# Mutating a minibinder against RNA polymerase subunit omega

The target was DNA-directed RNA polymerase subunit omega from Planctomycetota.

Target sequence: MIEALKSDEIVNKVGGRFKLTALIQKRMLELMDGARPLIERDDRMTDLEVVIQEVLQDKLTIDYAASGLAEPE

Starting binder: SALKRMVLHFMKKFADVETKVRKAIASGEEKDFEEAIRAIKRFLSDLRDTLEYGPLSYSGIKIPKWYIDVLEDILEAVEILKSQ

Co-folded model of the target and the binder:
Amino acid sequence: MIEALKSDEIVNKVGGRFKLTALIQKRMLELMDGARPLIERDDRMTDLEVVIQEVLQDKLTIDYAASGLAEPE
Amino acid sequence: SALKRMVLHFMKKFADVETKVRKAIASGEEKDFEEAIRAIKRFLSDLRDTLEYGPLSYSGIKIPKWYIDVLEDILEAVEILKSQ
Repeated sequence: MIEALKSDEIVNKVGGRFKLTALIQKRMLELMDGARPLIERDDRMTDLEVVIQEVLQDKLTIDYAASGLAEPE
Repeated sequence: SALKRMVLHFMKKFADVETKVRKAIASGEEKDFEEAIRAIKRFLSDLRDTLEYGPLSYSGIKIPKWYIDVLEDILEAVEILKSQ
């Protein structure tokens, strides 16, 4: 097992988790400001639950080029 | 609204956590990793306290378990990076 490869995978996972969480937070603010949900929403769902479902159903993606962030190498 | 202020509060704290984690990864220094780990643990504690035991616990706000699990995955990953 190559330790350098494991470190690169872990760094990428951490970066992906931060980007995912930032996407969730940004989308939550959009919904709170009146944006239309991208999934079927029932009355019991909070805005956060809607965003998480949008992510789980692949309605949102991390777009490094559109965000202006450097692509991970 | 109180919910929006709460969201903005946690967004700011999470950005601070990310800054510390990225600093640790860039430096490789144990003290920076220890600071990042403390920041993640504090963020998780604050999040759980706010949503389970704080003034908004009776508002019907629920955070899915997988969101907490994502944060715990970040903590575990940073701890592994520190050990390497």

All structures and binding outcomes below were computed, and none was measured.

## Round 1: I74M and L81F

The I74M, L81F variant was predicted to bind less well than the starting design, which remained the incumbent. Both mutations swapped one hydrophobic side chain for another on the binder's third helix. Neither design could be placed reliably on the target, so contacts offered no explanation.

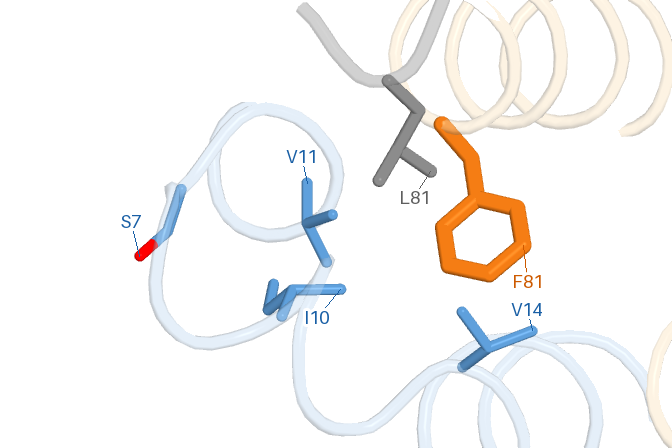
L81F near target Ser7, Ile10, Val11 and Val14, with the old side chain gray, the new one orange and target residues blue. These views use one predicted model apiece and draw its polar contacts as dashes; a bond that most other predictions lack is treated as absent in the text.

## Round 2: V7I and W66F

With V7I and W66F, binding was expected to increase greatly, and the variant became the incumbent. A well-defined complex emerged. Binder Ile7, on the first helix, rested against target Met28 and Met32, while Phe66, on the third, met target Thr21, Ile24 and Leu48. Phenylalanine may have fitted where tryptophan was too bulky, though the two mutations were not separated.

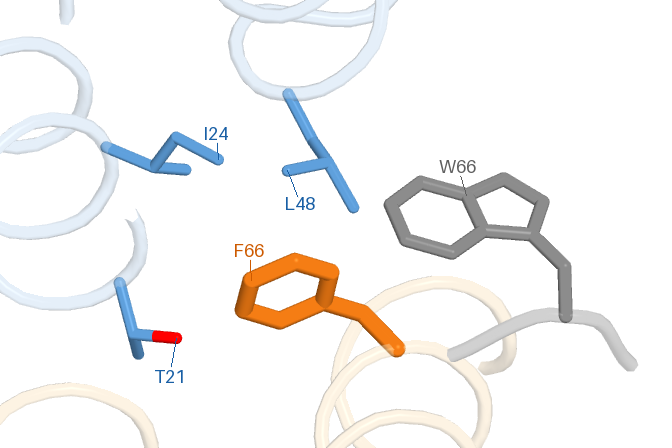
W66F beside target Thr21, Ile24 and Leu48, with the old binder superimposed on the new pose.

## Round 3: E18D and I63V

For E18D with I63V, predicted binding moved neither up nor down, and the incumbent stayed. Binder Asp18 lay against target Phe18, as the glutamate had. Val63 only grazed target Met28 and Leu48, where isoleucine had packed, suggesting that a little hydrophobic contact could be spared there.

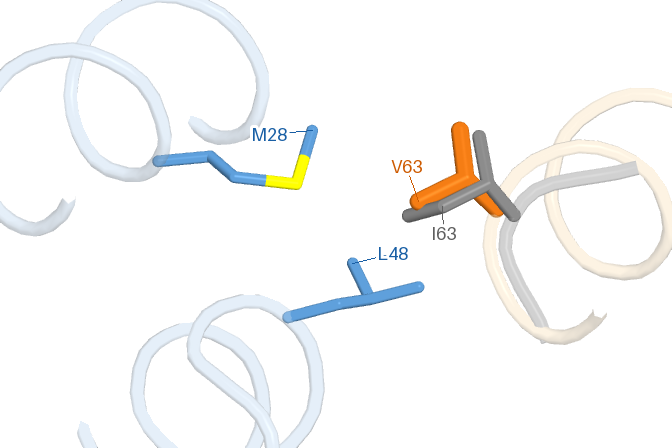
I63V beside target Met28 and Leu48.

## Round 4: F66A and L81F

The binder with F66A and L81F was expected to bind far less tightly than the incumbent and was dropped. It had no reliable binding mode. Alanine removed the ring that had covered target Thr21, Ile24 and Leu48, while Phe81 added bulk where leucine had met target Ser7, Ile10 and Val11. A cavity, crowding or both could have been responsible.

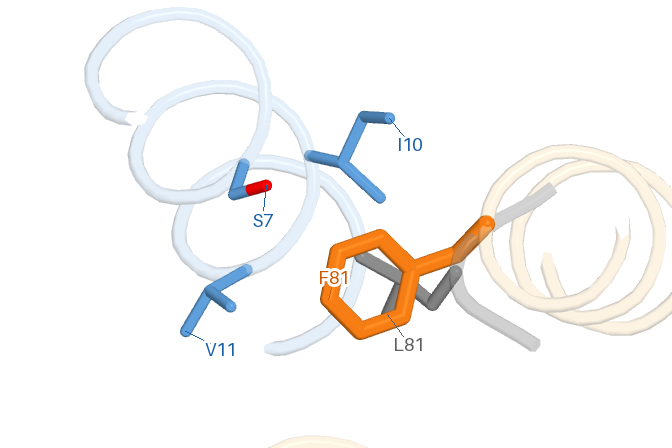
L81F beside target Ser7, Ile10 and Val11.

## Round 5: L3K and R22K

L3K with R22K was predicted to preserve affinity, leaving the incumbent in place. Binder Lys3 still touched target Met32, plausibly using its hydrocarbon stem as a substitute for leucine. Lys22 gave up arginine's marginal contact with target Gly15 and Phe18, and binder Ile63 came away from target Leu48, without evident cost.

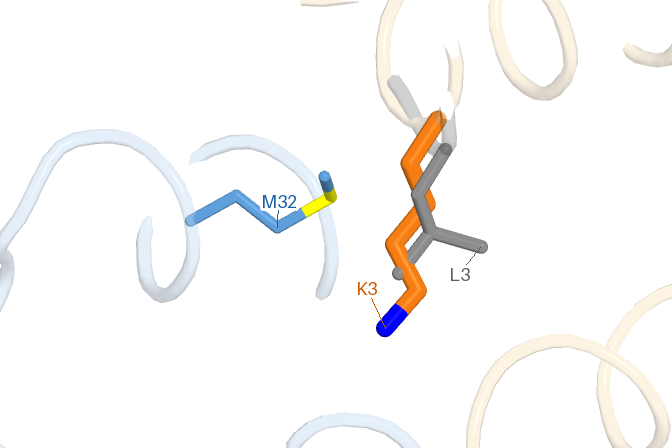
L3K beside target Met32.

## Round 6: I7F, K12G and A77M

Once I7F, K12G and A77M were introduced, predicted binding increased, and all three were carried forward. Binder Phe7 kept target Met28 and Met32 and added Gln25 and Leu29. Met77 lay across target Ile10, Lys13 and Val14, where alanine had only brushed Ile10 and Val14. Position 12 stayed off the interface.

Binder Lys62 and Ile63 lost packing against target Glu49 and Leu48, respectively. Broader hydrophobic coverage may have outweighed this, but no single mutation could be credited.

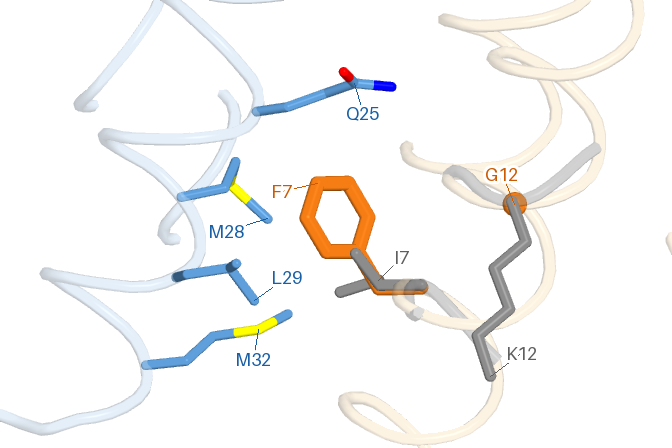
I7F and K12G, shown with target Gln25, Met28, Leu29 and Met32.

## Round 7: D16G, E29K and G60A

D16G, E29K and G60A together left modelled binding level and were not adopted. These positions, in the binder's first helix, a loop and the third helix, made no lasting target contact before or after. Binder Val70 gained a contact with target Arg17, to no apparent benefit.

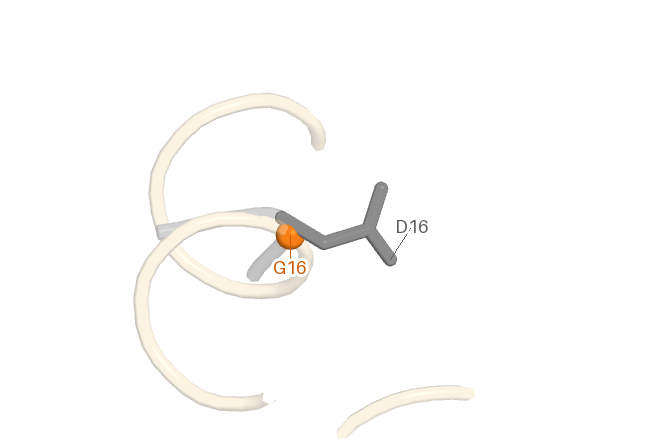
D16G, with no target residue close enough to draw.

## Round 8: E18R, K62E and M77L

The binder carrying E18R, K62E and M77L was expected to bind less tightly, so the incumbent stood. Binder Lys62 had formed a salt bridge with target Glu49, and Glu62 put a like charge there instead, making repulsion the likeliest cause. Leu77 retained methionine's partners, and binder Arg18 kept target Phe18 while adding packing and a backbone hydrogen bond to target Leu69.

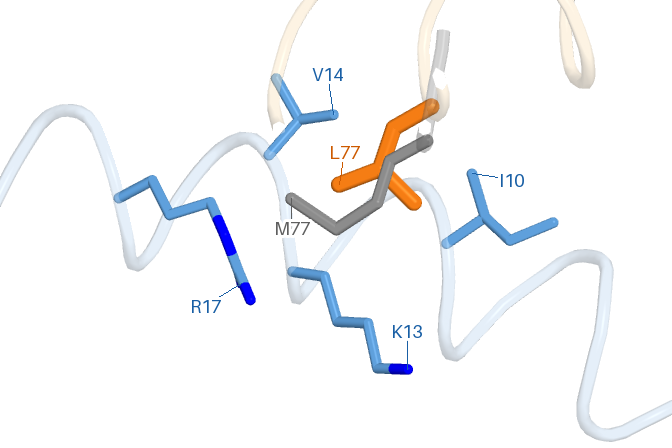
M77L beside target Ile10, Lys13, Val14 and Arg17.

## Round 9: H9S and E29K

H9S with E29K was classed as neutral for predicted affinity and was not kept. Neither binder position engaged the target in either design. As in round 7, reversing the charge at loop position 29 appeared to be tolerated.

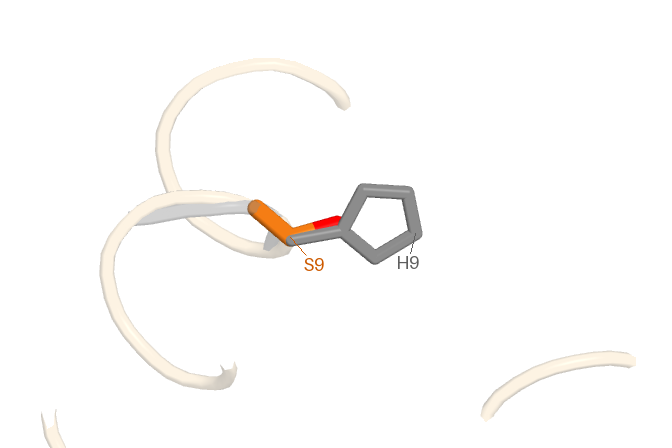
H9S, with no target residue within drawing range.

## Round 10: F7Y, I25Y and L81D

With F7Y, I25Y and L81D, binding was expected to decrease, and the variant was set aside. Binder Tyr7 kept phenylalanine's partners and hydrogen-bonded to the backbone of target Gln25. Binder Tyr25 added target Val14 to its contact with Val11.

Asp81, however, lost target Val11. Binder Met77 and Ile80 also left target Ile10, and binder Gln84 lost its hydrogen bond to target Ser7. A carboxylate against this hydrophobic patch may have loosened the end of the third helix.

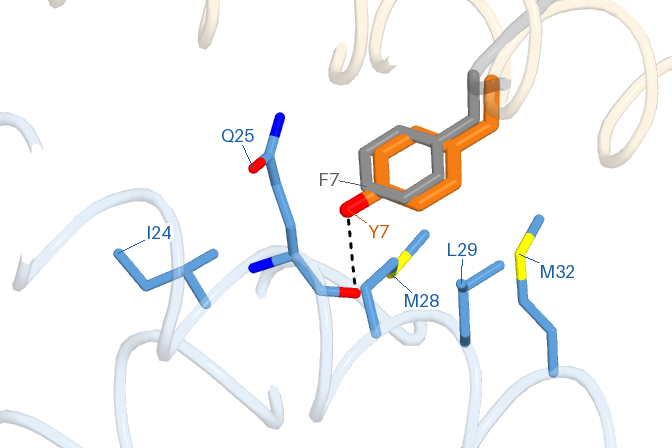
F7Y beside target Ile24, Gln25, Met28, Leu29 and Met32.

## Round 11: L3F, F66E and L81E

L3F, F66E and L81E sent predicted binding sharply downward and were discarded. No dependable complex remained. Glutamates replaced both the ring against target Thr21, Ile24 and Leu48 and the leucine against target Ile10 and Val11. Burying charge on such surfaces is usually costly, though an effect of Phe3 near target Met32 could not be excluded.

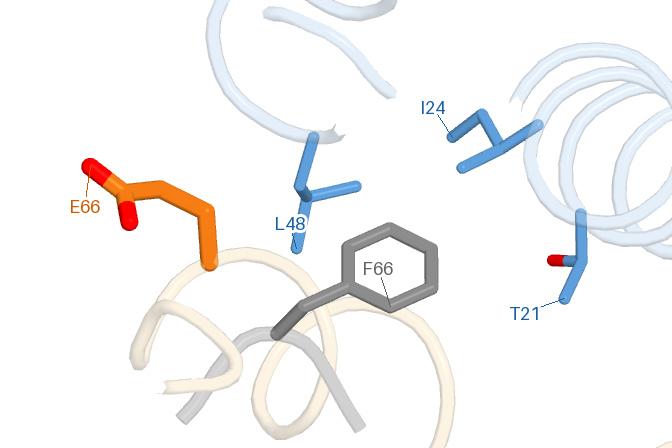
F66E beside target Thr21, Ile24 and Leu48.

## Round 12: D46E, M77G and Q84N

The binder with D46E, M77G and Q84N was expected to bind about as tightly as the incumbent, which stayed. Binder position 46, on the second helix, remained clear of the target, and Asn84 kept the hydrogen bond to target Ser7. Gly77 lost target Lys13 and only skimmed Ile10 and Val14, so methionine's packing seemed less important than round 6 had suggested.

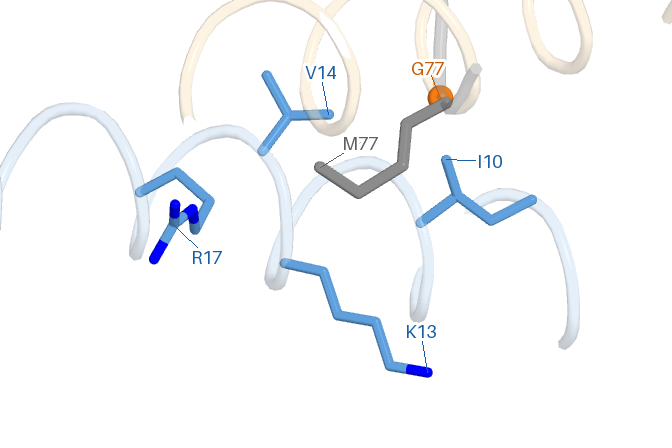
M77G beside target Ile10, Lys13, Val14 and Arg17.

## Round 13: K4E and I63K

K4E with I63K was predicted to lower affinity severely and was rejected. The binder could no longer be positioned with confidence. Its Lys4 had packed against target Met32 and paired with Asp33, which glutamate would tend to repel. Lys63 brought charge to where isoleucine had touched target Met28. Either change could have disrupted the complex.

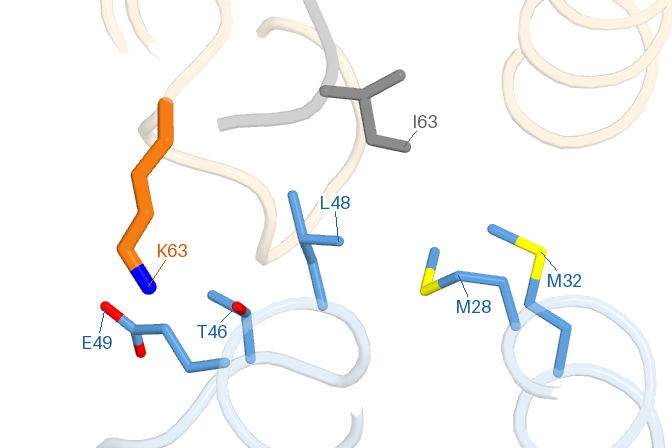
I63K near target Met28, Met32, Thr46, Leu48 and Glu49, with the variant overlaid on the earlier design's pose.

## Round 14: D73Q, I74F and L81F

Under D73Q, I74F and L81F, binding was expected to fall far below the incumbent's, and none was retained. The binding mode became uncertain. Gln73 removed the charge that had paired with target Arg17. Phenylalanines replaced Ile74, against target Arg17 and Phe18, and Leu81, against target Ile10 and Val11, possibly overfilling both sites. Every L81F variant had fared poorly, but always alongside other mutations.

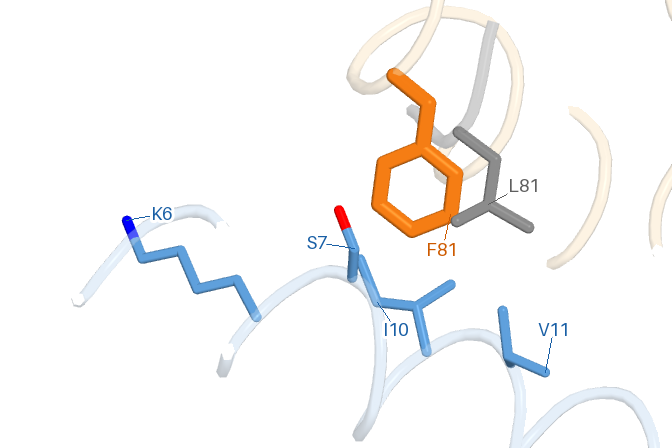
L81F near target Lys6, Ser7, Ile10 and Val11, with the variant overlaid on the earlier design's pose.

## Round 15: K4L, E18K and V70F

For K4L, E18K and V70F, modelled binding dropped steeply, and the incumbent held. No convincing complex was found. Leu4 could not form the salt bridge to target Asp33, and Lys18 reversed a charge beside target Phe18. Binder Val70 had only just reached target Thr21, but a ring might still have been too large there. The individual effects remained unresolved.

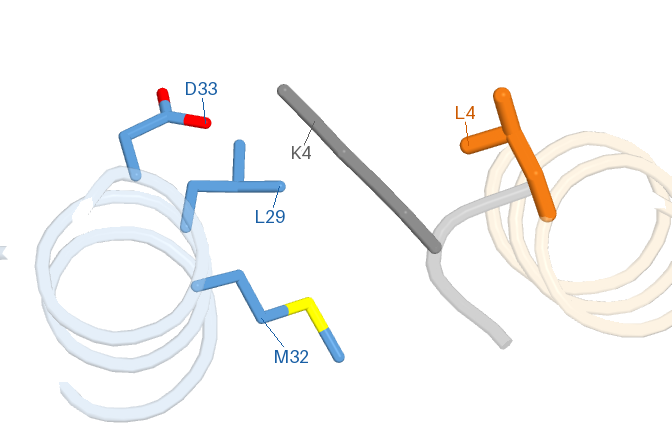
K4L near target Leu29, Met32 and Asp33, with the variant overlaid on the earlier design's pose.

## Round 16: F7V and G60A

The binder with F7V and G60A was expected to match the incumbent and did not replace it. Binder Val7 lost target Gln25 but kept Met28, Leu29 and Met32, and binder Tyr67 picked up Gln25. Ala60 made no contact, while neighboring Ser59 left target Thr46. Position 7 thus seemed not to need a ring, and the tolerance of valine hinted that W66F had mattered more in round 2.

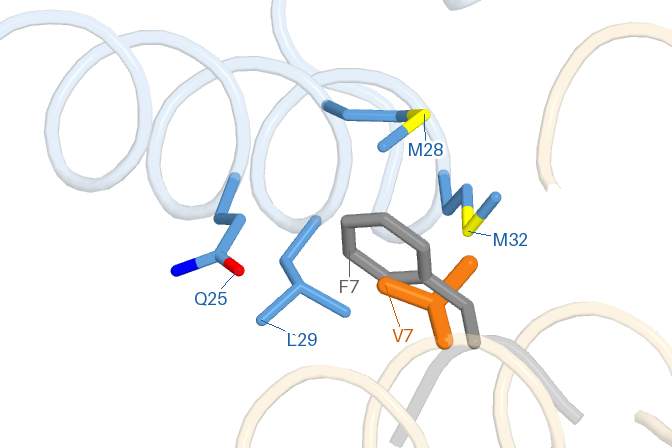
F7V beside target Gln25, Met28, Leu29 and Met32.

## Round 17: L8R and S59D

L8R with S59D was predicted to leave affinity about unchanged and was not taken forward. Binder Arg8 still lay against target Leu29, and Asp59 against target Thr46. Both sites were probably exposed enough for the new charges to stay in water.

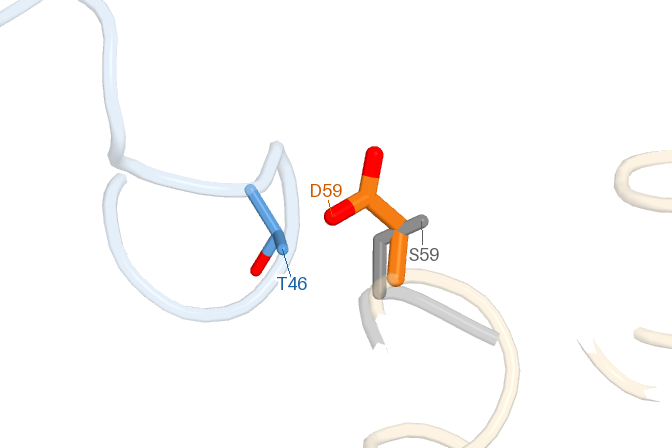
S59D beside target Thr46.

## Round 18: R22Y and K62I

With R22Y and K62I, binding was expected to stay level, and the incumbent remained. Binder Tyr22 settled against target Phe18, which arginine had only grazed. Ile62 traded the salt bridge for packing with target Thr46, Leu48 and Glu49. Binder Tyr58 gained a hydrogen bond to Glu49, while Ser59 left Thr46. The bridge therefore looked replaceable, consistent with repulsion being the problem in round 8.

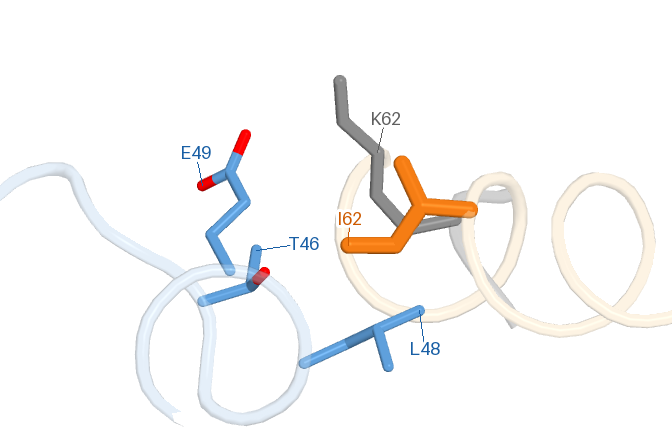
K62I beside target Thr46, Leu48 and Glu49.

## Round 19: G60A and P64V

G60A with P64V moved predicted binding upward, and the variant became the incumbent. Neither binder position held a target contact before or after, and Ser59 lost target Thr46, so contacts did not explain the gain. Replacing glycine and proline may have steadied the third helix. G60A had appeared in two neutral variants, which pointed toward P64V or the combination.

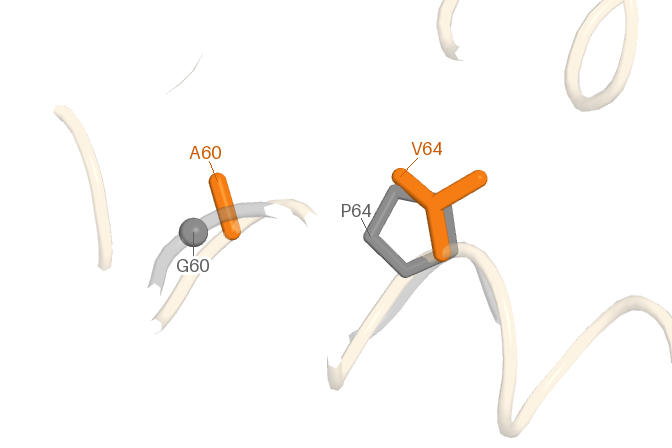
G60A and P64V, with no target residue near enough to draw.

## The final design and what the target asks of a binder

The round 19 design was the best overall, with a confidently modelled interface and far better predicted binding than the start. It carried V7F, K12G, G60A, P64V, W66F and A77M.

Final binder: SALKRMFLHFMGKFADVETKVRKAIASGEEKDFEEAIRAIKRFLSDLRDTLEYGPLSYSAIKIVKFYIDVLEDILEMVEILKSQ

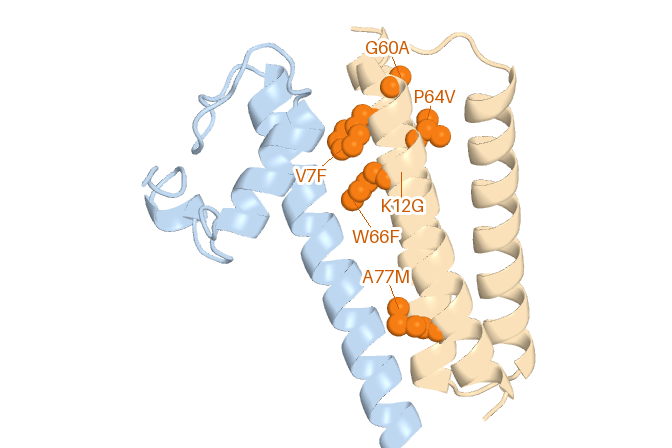
The whole final complex, with the target pale blue, the binder pale orange and side chains that differ from the start as orange spheres.

The predictions favored a largely hydrophobic face built from the binder's first and third helices. Its likeliest anchor was Phe66, against target Thr21, Ile24 and Leu48. Binder position 7 suited a hydrophobic residue, from valine to phenylalanine, against target Met28 and Met32. Aliphatic side chains were favored at binder position 63 by target Met28, at 70 and 74 by target Arg17, and at 81 by target Ile10 and Val11. Binder Met11 and Phe14 covered target Gln25, Leu29, Phe18 and Thr21 between them, but were never varied.

Complementary charges accompanied this packing: binder Lys4 with target Asp33, Asp73 with target Arg17, and Lys62 with target Glu49, although isoleucine also served at 62. Binder positions 3, 8, 22, 59 and 77 were forgiving, and replacing the glycine and proline at 60 and 64 was favored despite their lack of contacts.

The predictions argued against acidic residues facing target Asp33 or Glu49, charge at binder positions 63, 66 or 81, alanine or tryptophan at 66, and phenylalanine at 70, 74 or 81. Each of these cautions came from variants with several mutations, so they remain inferences about individual positions.